Target, the lasso peptide biosynthesis B2 protein from Paenibacillus: MTLEMPPEIFVMQKGTPMLQLIYALFLLREKKMNEVIEYSLKHKRLNPNLKKFINVTKKMLSVSNNSLINRHLELGCLKRSQILFYLACRYGVCVTLKVGFWHYYDSHNRKVLSGHAWVELDGEPYFESQSIKKYKVSFEAKN

Starting antibody Fv: VH: QVQLQQSGAELVRPGTSVKVSCKASGYTFYSNNMEWIKQRPGQGLEWIGVISTYNDRTNYNEKFRVKATLTADKSSSTAYMQLSSLTSDDSAVYFCARIRENYWGQGTLVTVSA VL: DIVMTQAAPSVPVTPGESVSISCRSSKSLQVGKYGKLLFWFLQRPGQSPQVLIYRTTDRESGVPDRFSGSGSGTAFTLRISRVEAEDVGVYYCMQYLEQPYTFGSGTRLEIK

Here is the predicted structure of the unmutated complex.
């Protein structure tokens, strides 16, 4: 990483939606869940901007469809939820980050534990392509 | 359950300052935001501003930017609002609140009288 | 700033009947399918405001089901069915979409 990355406040104020998303991906790539939550809450804005949050986070579809970015950053549900939580804090948007689990039995009758991480906005799953109702929530963080 | 306890009524003279406190007690400091609302007698509600008791950042309704100063003491879970250069227009009941969570202080009456 | 308008300063009602209280915003409170942050409060004499409805339609815990909220965009309604004497007070709408958060001027519910 070079020292030429723009300051975080400049990126979040002046950067394009794609630049802001890429900055968040880079900033958070090495952080554990608890570090992401603490960092995000420490810098939470008080004046919400829901429209801009939605506009920036729409770029997650572009990132998900770009195989080069996905391969380098390994964008699973956990990192996605962390980035959404971070951006929500930066835009003062109230969300809840959740992690849940459920189990099923495979074709050989072996118990398989499946986990998922997601963000809820206005009580609804945000940017989720699948139902989250089957998951038993084991962790949550609110901003 | 969070409870918000405000300081008592104030009778003050024009041109002076007053500081109202709002102590949060109970389990959760999750959002760490505290909002302040003004209600003049027989009139509606005006949002003054918000402070994060986590990082002390503030945002004000522009109408109150010069009048009100919001501060917080994380160690005592207490938020403060100072009103400066008091006039009769500042006579009101002032509430602290966490509006989204429906936690309200009991209100603090400030009376500015010559 | 978003202006919240409650056109009726008071609404008379006969106990046991239903009443609707209207609120309009100067700007849509809707951002796509999100941003339904319209709140309804009741303030009884000498008391702090209390949330009745959040997110336009969701009742706060402990609020009777005879209170209901509806609306979208710029027009919102609080309906109170089977009005009781304890419902007397001033009802405020408030937008919680963008700061400064703003309240309507209030509508006093009066028993005839």
């Amino acid at each position: 990483m070079t020292l030429e990355m723009p300051p975080e406040i400049f990126v979040m104020q002046k950067g394009t939606p794609m630049l802001q998303l890429i900055y968040a991906l880079f900033l958070l790539r090495e952080k554990k869940m608890n570090e992401v939550i603490e960092y995000s809450l420490k810098h939470k804005r008080l004046n919400p901007n829901l429209k801009k949050f939605i506009n920036v986070t729409k770029k997650m579809l572009s990132v998900s469809n770009n195989s080069l970015i996905n391969r380098h950053l390994e964008l699973g549900c956990l990192k996605r939820s962390q980035i959404l939580f971070y951006l929500a804090c930066r835009y003062g948007v109230c969300v809840t980050l959740k992690v849940g689990f459920w189990h099923y039995y495979d074709s050989h009758n072996r118990k398989v534990l499946s986990g998922h991480a997601w963000v809820e906005l206005d009580g609804e799953p945000y940017f989720e392509s699948q139902s989250i109702k089957k998951y038993k929530v084991s962790f949550e963080a609110k901003n | 359950q969070v409870q918000l306890q405000q300081s008592g009524a104030e009778l003050v003279r024009p041109g002076t300052s007053v500081k109202v406190s709002c102590k949060a007690s109970g389990y959760t400091f999750y959002s760490n935001n505290m909002e302040w609302i003004k209600q003049r007698p027989g009139q509606g509600l005006e949002w003054i501003g918000v402070i994060s008791t986590y990082n002390d950042r503030t945002n004000y309704n522009e109408k109150f930017r010069v009048k009100a100063t919001l501060t917080a003491d994380k160690s005592s879970s207490t938020a403060y609002m100072q009103l400066s250069s008091l006039t009769s227009d500042d006579s009101a009941v002032y509430f602290c609140a966490r509006i989204r969570e429906n936690y309200w202080g009991q209100g603090t009456l400030v009376t500015v009288s010559a | 700033d978003i202006v919240m308008t409650q056109a009726a300063p008071s609404v008379p009602v006969t106990p046991g009947e239903s009443v609707s209280i209207s609120c309009r915003s100067s700007k849509s409170l809707q951002v796509g399918k999100y941003g339904k942050l319209l709140f309804w409060f009741l303030q009884r004499p000498g008391q702090s405001p209390q949330v009745l409805i959040y997110r336009t339609t969701d009742r706060e815990s402990g609020v009777p089901d005879r209170f209901s909220g509806s609306g979208s965009g710029t027009a919102f309604t609080l309906r109170i069915s089977r009005v009781e004497a304890e419902d007397v007070g001033v009802y405020y709408c408030m937008q919680y979409l963008e700061q400064p958060y703003t309240f309507g001027s209030g509508t006093r519910l009066e028993i005839k």

The site comprised the target's K44–P48 loop, the helical residues flanking it, and nearby patches around C94, D122 and K142. Antibody residues carry the prefix H: (heavy chain) or L: (light chain), and target residues carry none. Numbering is sequential along each chain.

All structures and binding outcomes were predicted by computer, and none was measured. Each candidate was made from, and compared with, the best design so far, called the reference.

## Candidate 1

H:I51R + H:T58S + L:Y34W + L:G35L changed two residues grazing L46, a tyrosine against I54, L121 and Y126, and a glycine whose backbone hydrogen-bonded to D122. Predicted binding was reduced. No reliable pose emerged, so crowding near D122 was only a possible cause.

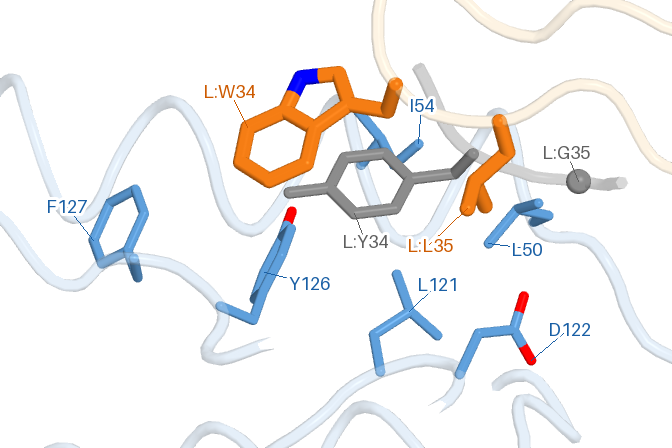
L:Y34W + L:G35L near I54, L121, D122 and Y126, with old side chains gray, new ones orange and target residues blue. Only one of the repeated predictions is pictured each time, with dashes for its possible hydrogen bonds; the discussion ignores those that don't recur across predictions.

## Candidate 2

H:N55V + H:R57Q + H:N59T + L:Q99L replaced residues along the loop, of which H:N55 and L:Q99 hydrogen-bonded to the backbones of K42 and L46, respectively. Predicted affinity was much lower, and the pose was uncertain. Valine and leucine side chains cannot make those bonds, which may have contributed.

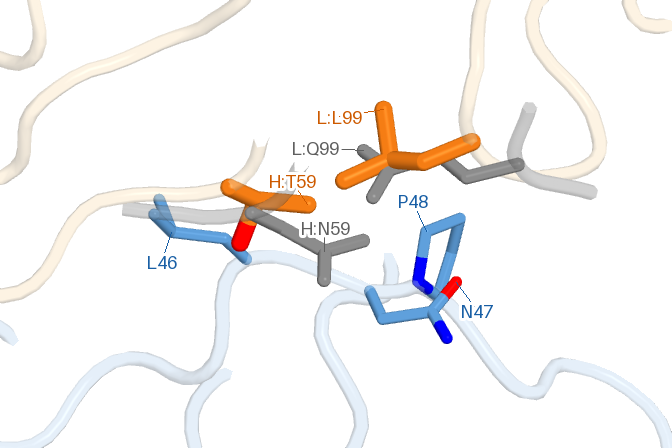
L:Q99L + H:N59T beside L46, N47 and P48.

## Candidate 3

H:S52N + H:N59L + L:Y34F + L:G35K altered two neighbors of L46, the ring against I54 and the glycine at D122. Predicted binding was sharply reduced. Lysine could in principle pair with D122, but no dependable structure supported this.

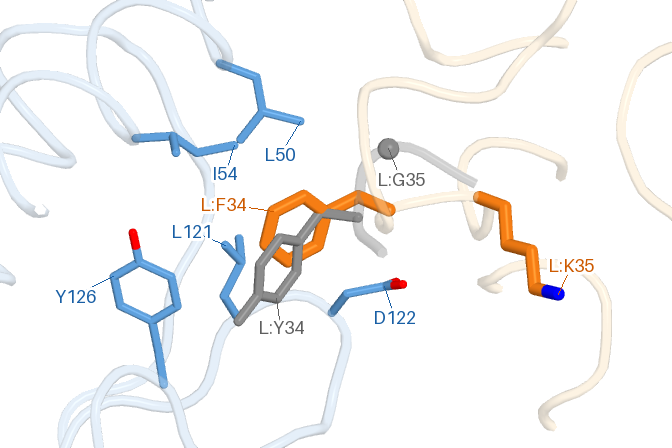
L:Y34F + L:G35K with I54, L121, D122 and Y126.

## Candidate 4

In H:S52D + H:R100Q, the original serine lay against L46 and the arginine against C94. The candidate had far lower predicted affinity and could not be placed reliably. Both substitutions made the antibody more negative, but their effects could not be separated.

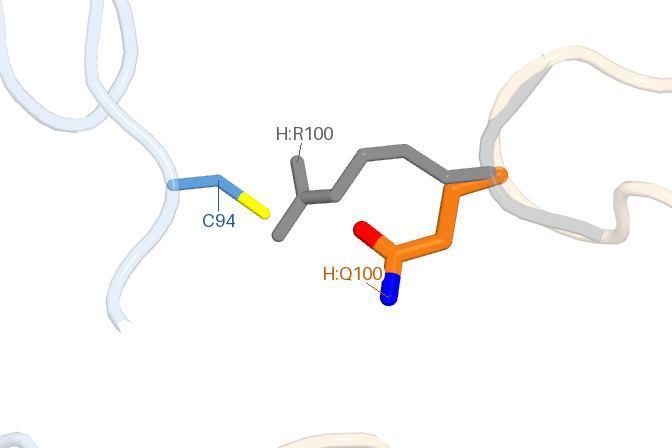
H:R100Q near C94, overlaid on the reference pose.

## Candidate 5

H:Y30F + H:R100F put phenylalanine at a position touching A141 and K142 and at another touching C94. Predicted binding was greatly reduced, with no trustworthy pose. This and the previous candidate both removed H:R100, suggesting that the arginine mattered.

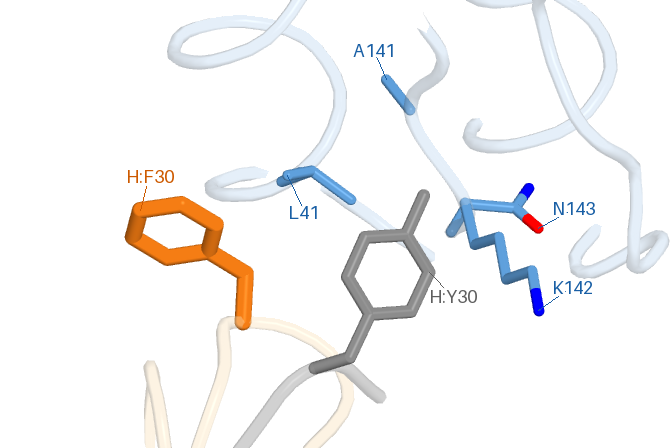
H:Y30F near A141 and K142, overlaid on the reference pose.

## Candidate 6

H:T58L + L:Y34F enlarged a residue at the edge of L46 and removed the hydroxyl from the ring against I54, L121 and Y126. Predicted affinity was lower. The complex was too uncertain to show which change was responsible.

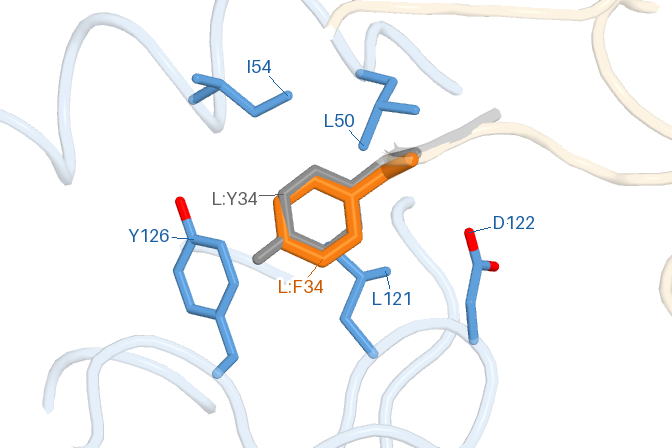
L:Y34F among I54, L121 and Y126.

## Candidate 7

H:V50G + L:Y34N shrank the valine against L46 and the same light-chain tyrosine. Predicted binding was strongly reduced. Loss of nonpolar surface at both patches was a plausible reason, although the new contacts were unresolved.

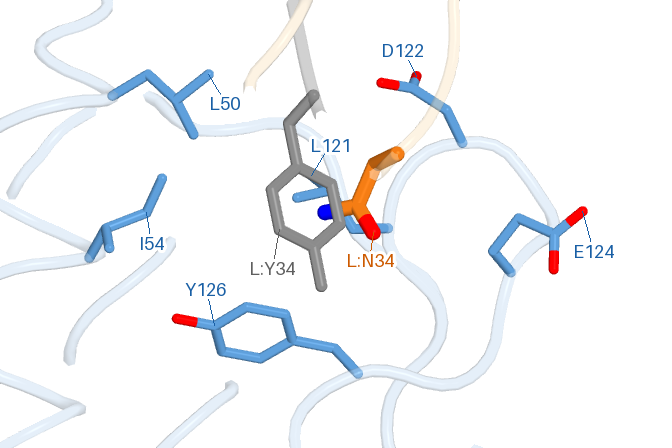
L:Y34N with I54, L121 and Y126.

## Candidate 8

H:Y54F + H:N55F changed the tyrosine resting on L41 and K42 and the asparagine bonded to the K42 backbone. Much lower predicted affinity followed, without a credible pose. Phenylalanine at H:55 may have added bulk where a hydrogen bond was needed.

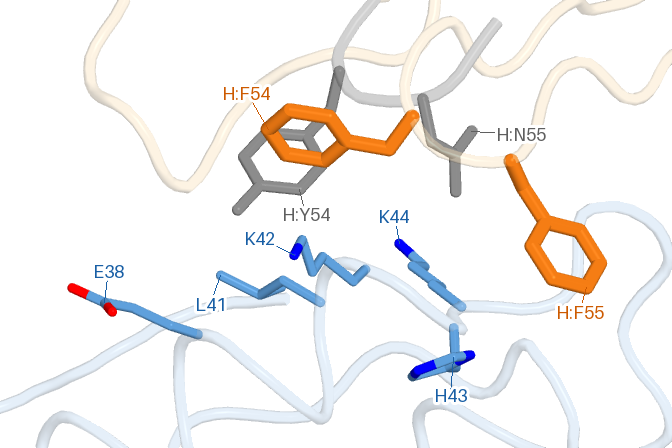
H:Y54F + H:N55F beside L41, K42 and K44.

## Candidate 9

L:Q99F + L:Y101M replaced the glutamine bonded to the L46 backbone and a tyrosine brushing L46 and P48. Predicted binding was reduced. L:F99 lay against L46, N47 and P48 without the hydrogen bond, and L:M101 made no lasting contact. Nonpolar packing apparently did not repay these losses.

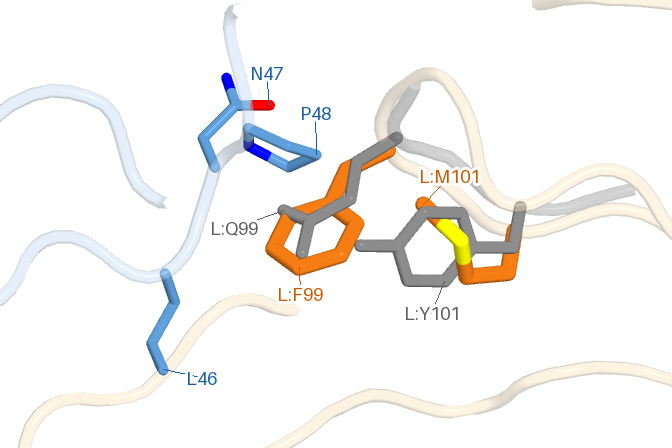
L:Q99F + L:Y101M at L46, N47 and P48.

## Candidate 10

H:N55R + H:N59Y + H:R100G + L:Y101F altered the partners of the K42 backbone and C94, plus two marginal contacts with L46. Predicted affinity was far lower. No pose was reliable, but the result fitted earlier losses involving H:N55 or H:R100.

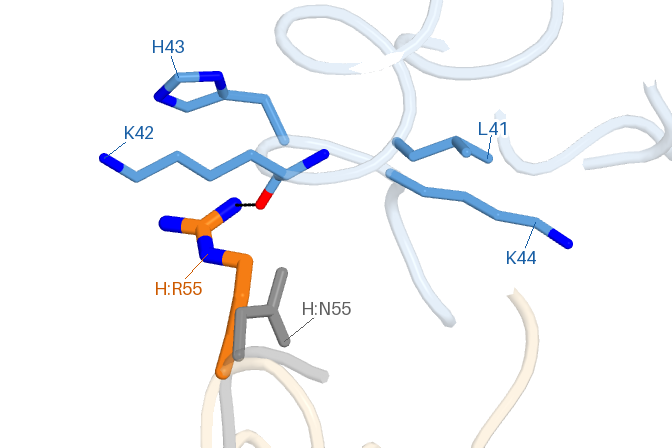
H:N55R near L41, K42, H43 and K44.

## Candidate 11

H:Y30H + H:S52Y + H:N59I + L:G35Y affected contacts with A141, K142, L46 and D122. Predicted binding was severely reduced, and the geometry was unresolved. Tyrosines may not have fitted where serine and glycine had been.

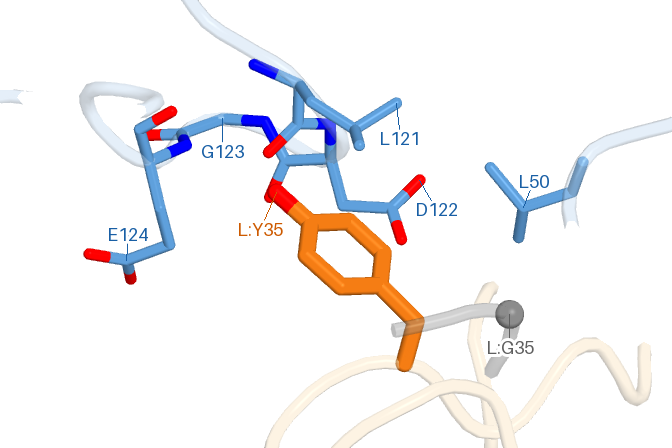
L:G35Y near L121, D122 and G123, overlaid on the reference pose.

## Candidate 12

H:Y30R + L:L97F replaced the tyrosine on A141 and K142 and a leucine grazing P48 and L50. Predicted binding was improved, and this candidate became the reference. H:R30 had no stable partner, while L:F97 still touched P48 and L50 only lightly, so the contacts did not explain the gain.

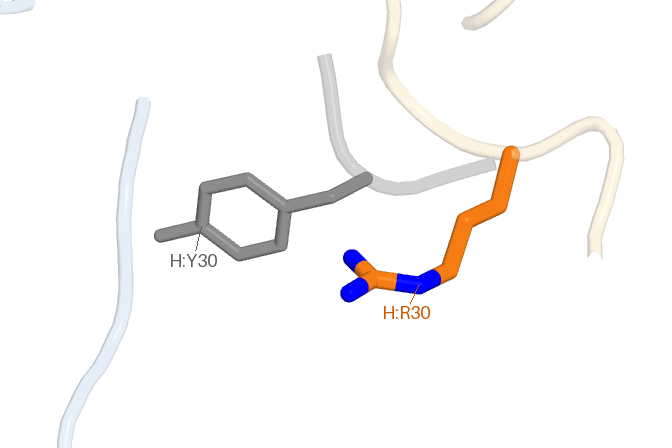
H:Y30R, with the old binder overlaid on the new pose and no target residue close enough to draw.

## Candidate 13

H:N33F + H:Y54F changed an asparagine just reaching L46 and the tyrosine on L41 and K142. Predicted binding was essentially unchanged, and neither substitution was kept. H:F33 packed against K44 and L46, while H:F54 retained only K42. The added and lost packing may have been minor or may have cancelled.

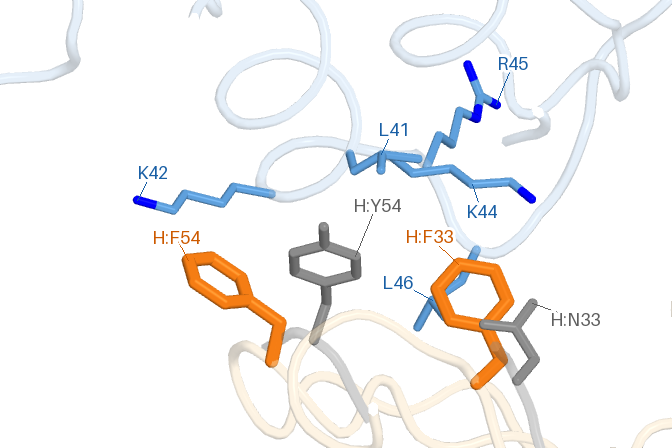
H:N33F + H:Y54F with L41, K42, K44 and L46.

## Candidate 14

H:R30Y + H:S52D restored tyrosine at a position then lacking steady contact and replaced the serine against L46. Predicted affinity was about the same, so the reference stood. H:D52 kept the L46 contact and formed a salt bridge with K44, but H:Y30 did not settle on the target. Hydrogen bonds also appeared from H:N33 to K44 and from the L:Q99 backbone to N47. The cost of stripping water from these polar groups may have offset their pairing.

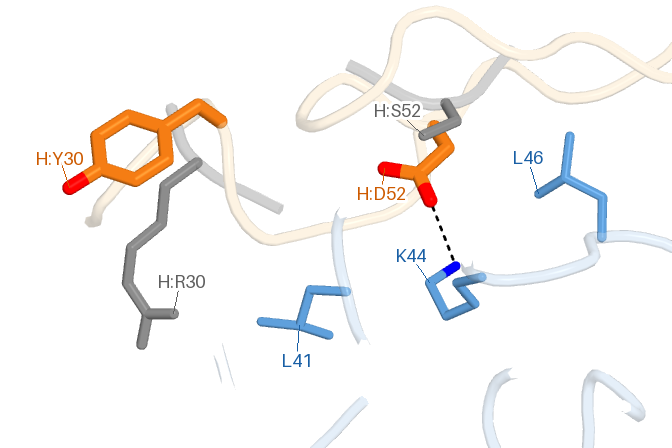
H:R30Y + H:S52D with L41, K44 and L46.

## Candidate 15

H:V50T + H:Y54W + H:N59Y + L:L37V changed two residues packed against L46, the ring on L41 and K42, and a leucine skimming D122. Predicted binding was greatly reduced. Without a dependable pose, added polarity beside L46 and oversized rings remained only possible explanations.

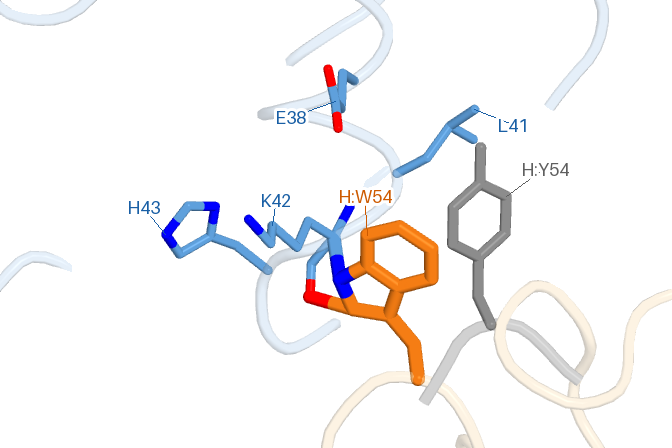
H:Y54W near E38, L41, K42 and H43.

## Candidate 16

H:S52D + H:Y54F + H:R100Q + L:Y101F altered contacts with L46, L41 and K142, and a slight one with P48. In the reference, H:R100 touched C94 and hydrogen-bonded to the N143 backbone, though it lay near the like charge of K44. Predicted affinity was lower.

H:D52 paired with K44, H:N33 and H:R57 gained hydrogen bonds to that residue, and H:F54 stayed on L41 and K42. However, H:Q100 scarcely reached C94 and L:F101 had no steady contact. These losses probably outweighed the gains at K44.

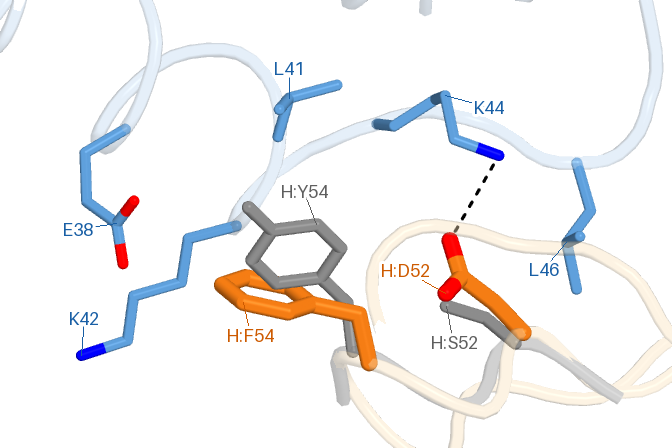
H:S52D + H:Y54F beside L41, K42, K44 and L46.

## Candidate 17

H:R30Y + H:S52D + H:Y54F + L:Q99N replaced the unengaged arginine, the serine on L46, the tyrosine on L41 and K142, and the glutamine that bonded to L46 and touched N47 and P48. Predicted affinity was higher, and all these substitutions were kept.

The shorter L:N99 preserved the backbone hydrogen bond and the N47 contact. H:Y30 returned to A141 and K142, H:F54 held L41 and K42, and H:D52 formed its salt bridge with K44. H:N33 also bonded to K44, while H:N55 gained a bond to the L41 backbone and packing against K42. Only H:Y54F + L:Q99N distinguished this design from candidate 14, so one or both may have helped the loop seat more closely.

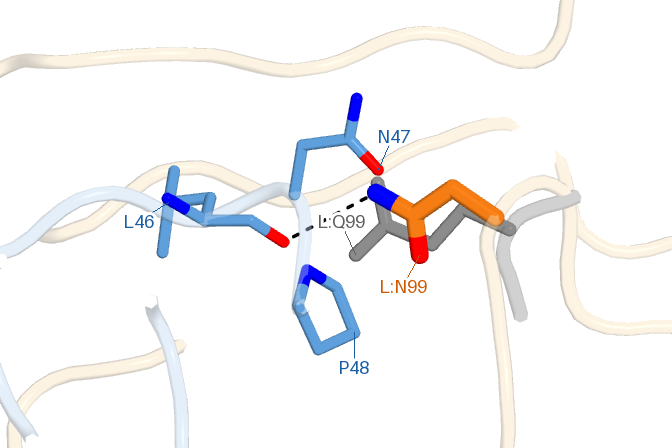
L:Q99N beside L46, N47 and P48.

## The resulting design

Candidate 17 was the best overall: VH: QVQLQQSGAELVRPGTSVKVSCKASGYTFYSNNMEWIKQRPGQGLEWIGVIDTFNDRTNYNEKFRVKATLTADKSSSTAYMQLSSLTSDDSAVYFCARIRENYWGQGTLVTVSA VL: DIVMTQAAPSVPVTPGESVSISCRSSKSLQVGKYGKLLFWFLQRPGQSPQVLIYRTTDRESGVPDRFSGSGSGTAFTLRISRVEAEDVGVYYCMQYFENPYTFGSGTRLEIK

It differed from the start by H:S52D + H:Y54F + L:L97F + L:Q99N. Its predicted binding was greatly improved over the start, although the modelled interface was only moderately confident.

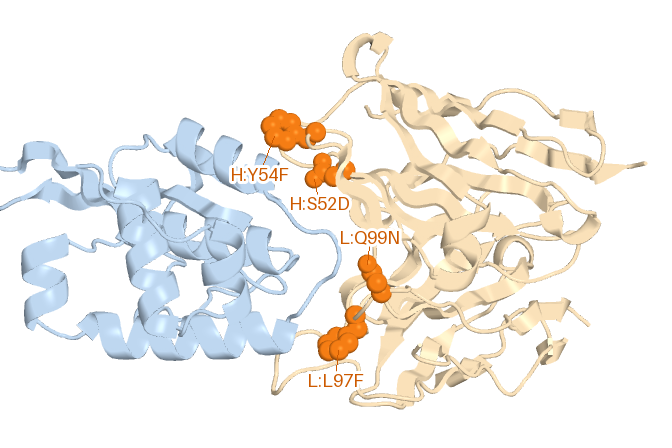
The whole final complex, with the target pale blue, the binder pale orange and side chains differing from the start as orange spheres.

## What the predictions favored

The predictions favored nonpolar packing around L46, supplied in part by H:V50, combined with hydrogen bonds to the target backbone from amides at H:55 and L:99 and from H:R57. K44 was met by aspartate at H:52 and asparagine at H:33, although that pairing did not guarantee a gain.

Aromatic rings suited the flanks: H:30 on A141 and K142, H:54 on L41 and K42, L:97 on L50, and tyrosine at L:34 on I54, L121 and Y126. The best design also retained L:V31 against the L50–I54 helix, L:G35 beside D122 and H:R100 against C94.

The predictions disfavored candidates that replaced H:R100 or L:Y34, enlarged L:G35, shrank H:V50 or made it polar, or exchanged the backbone-binding amides for hydrophobic residues. Every candidate combined substitutions, so these preferences for individual positions remained inferences.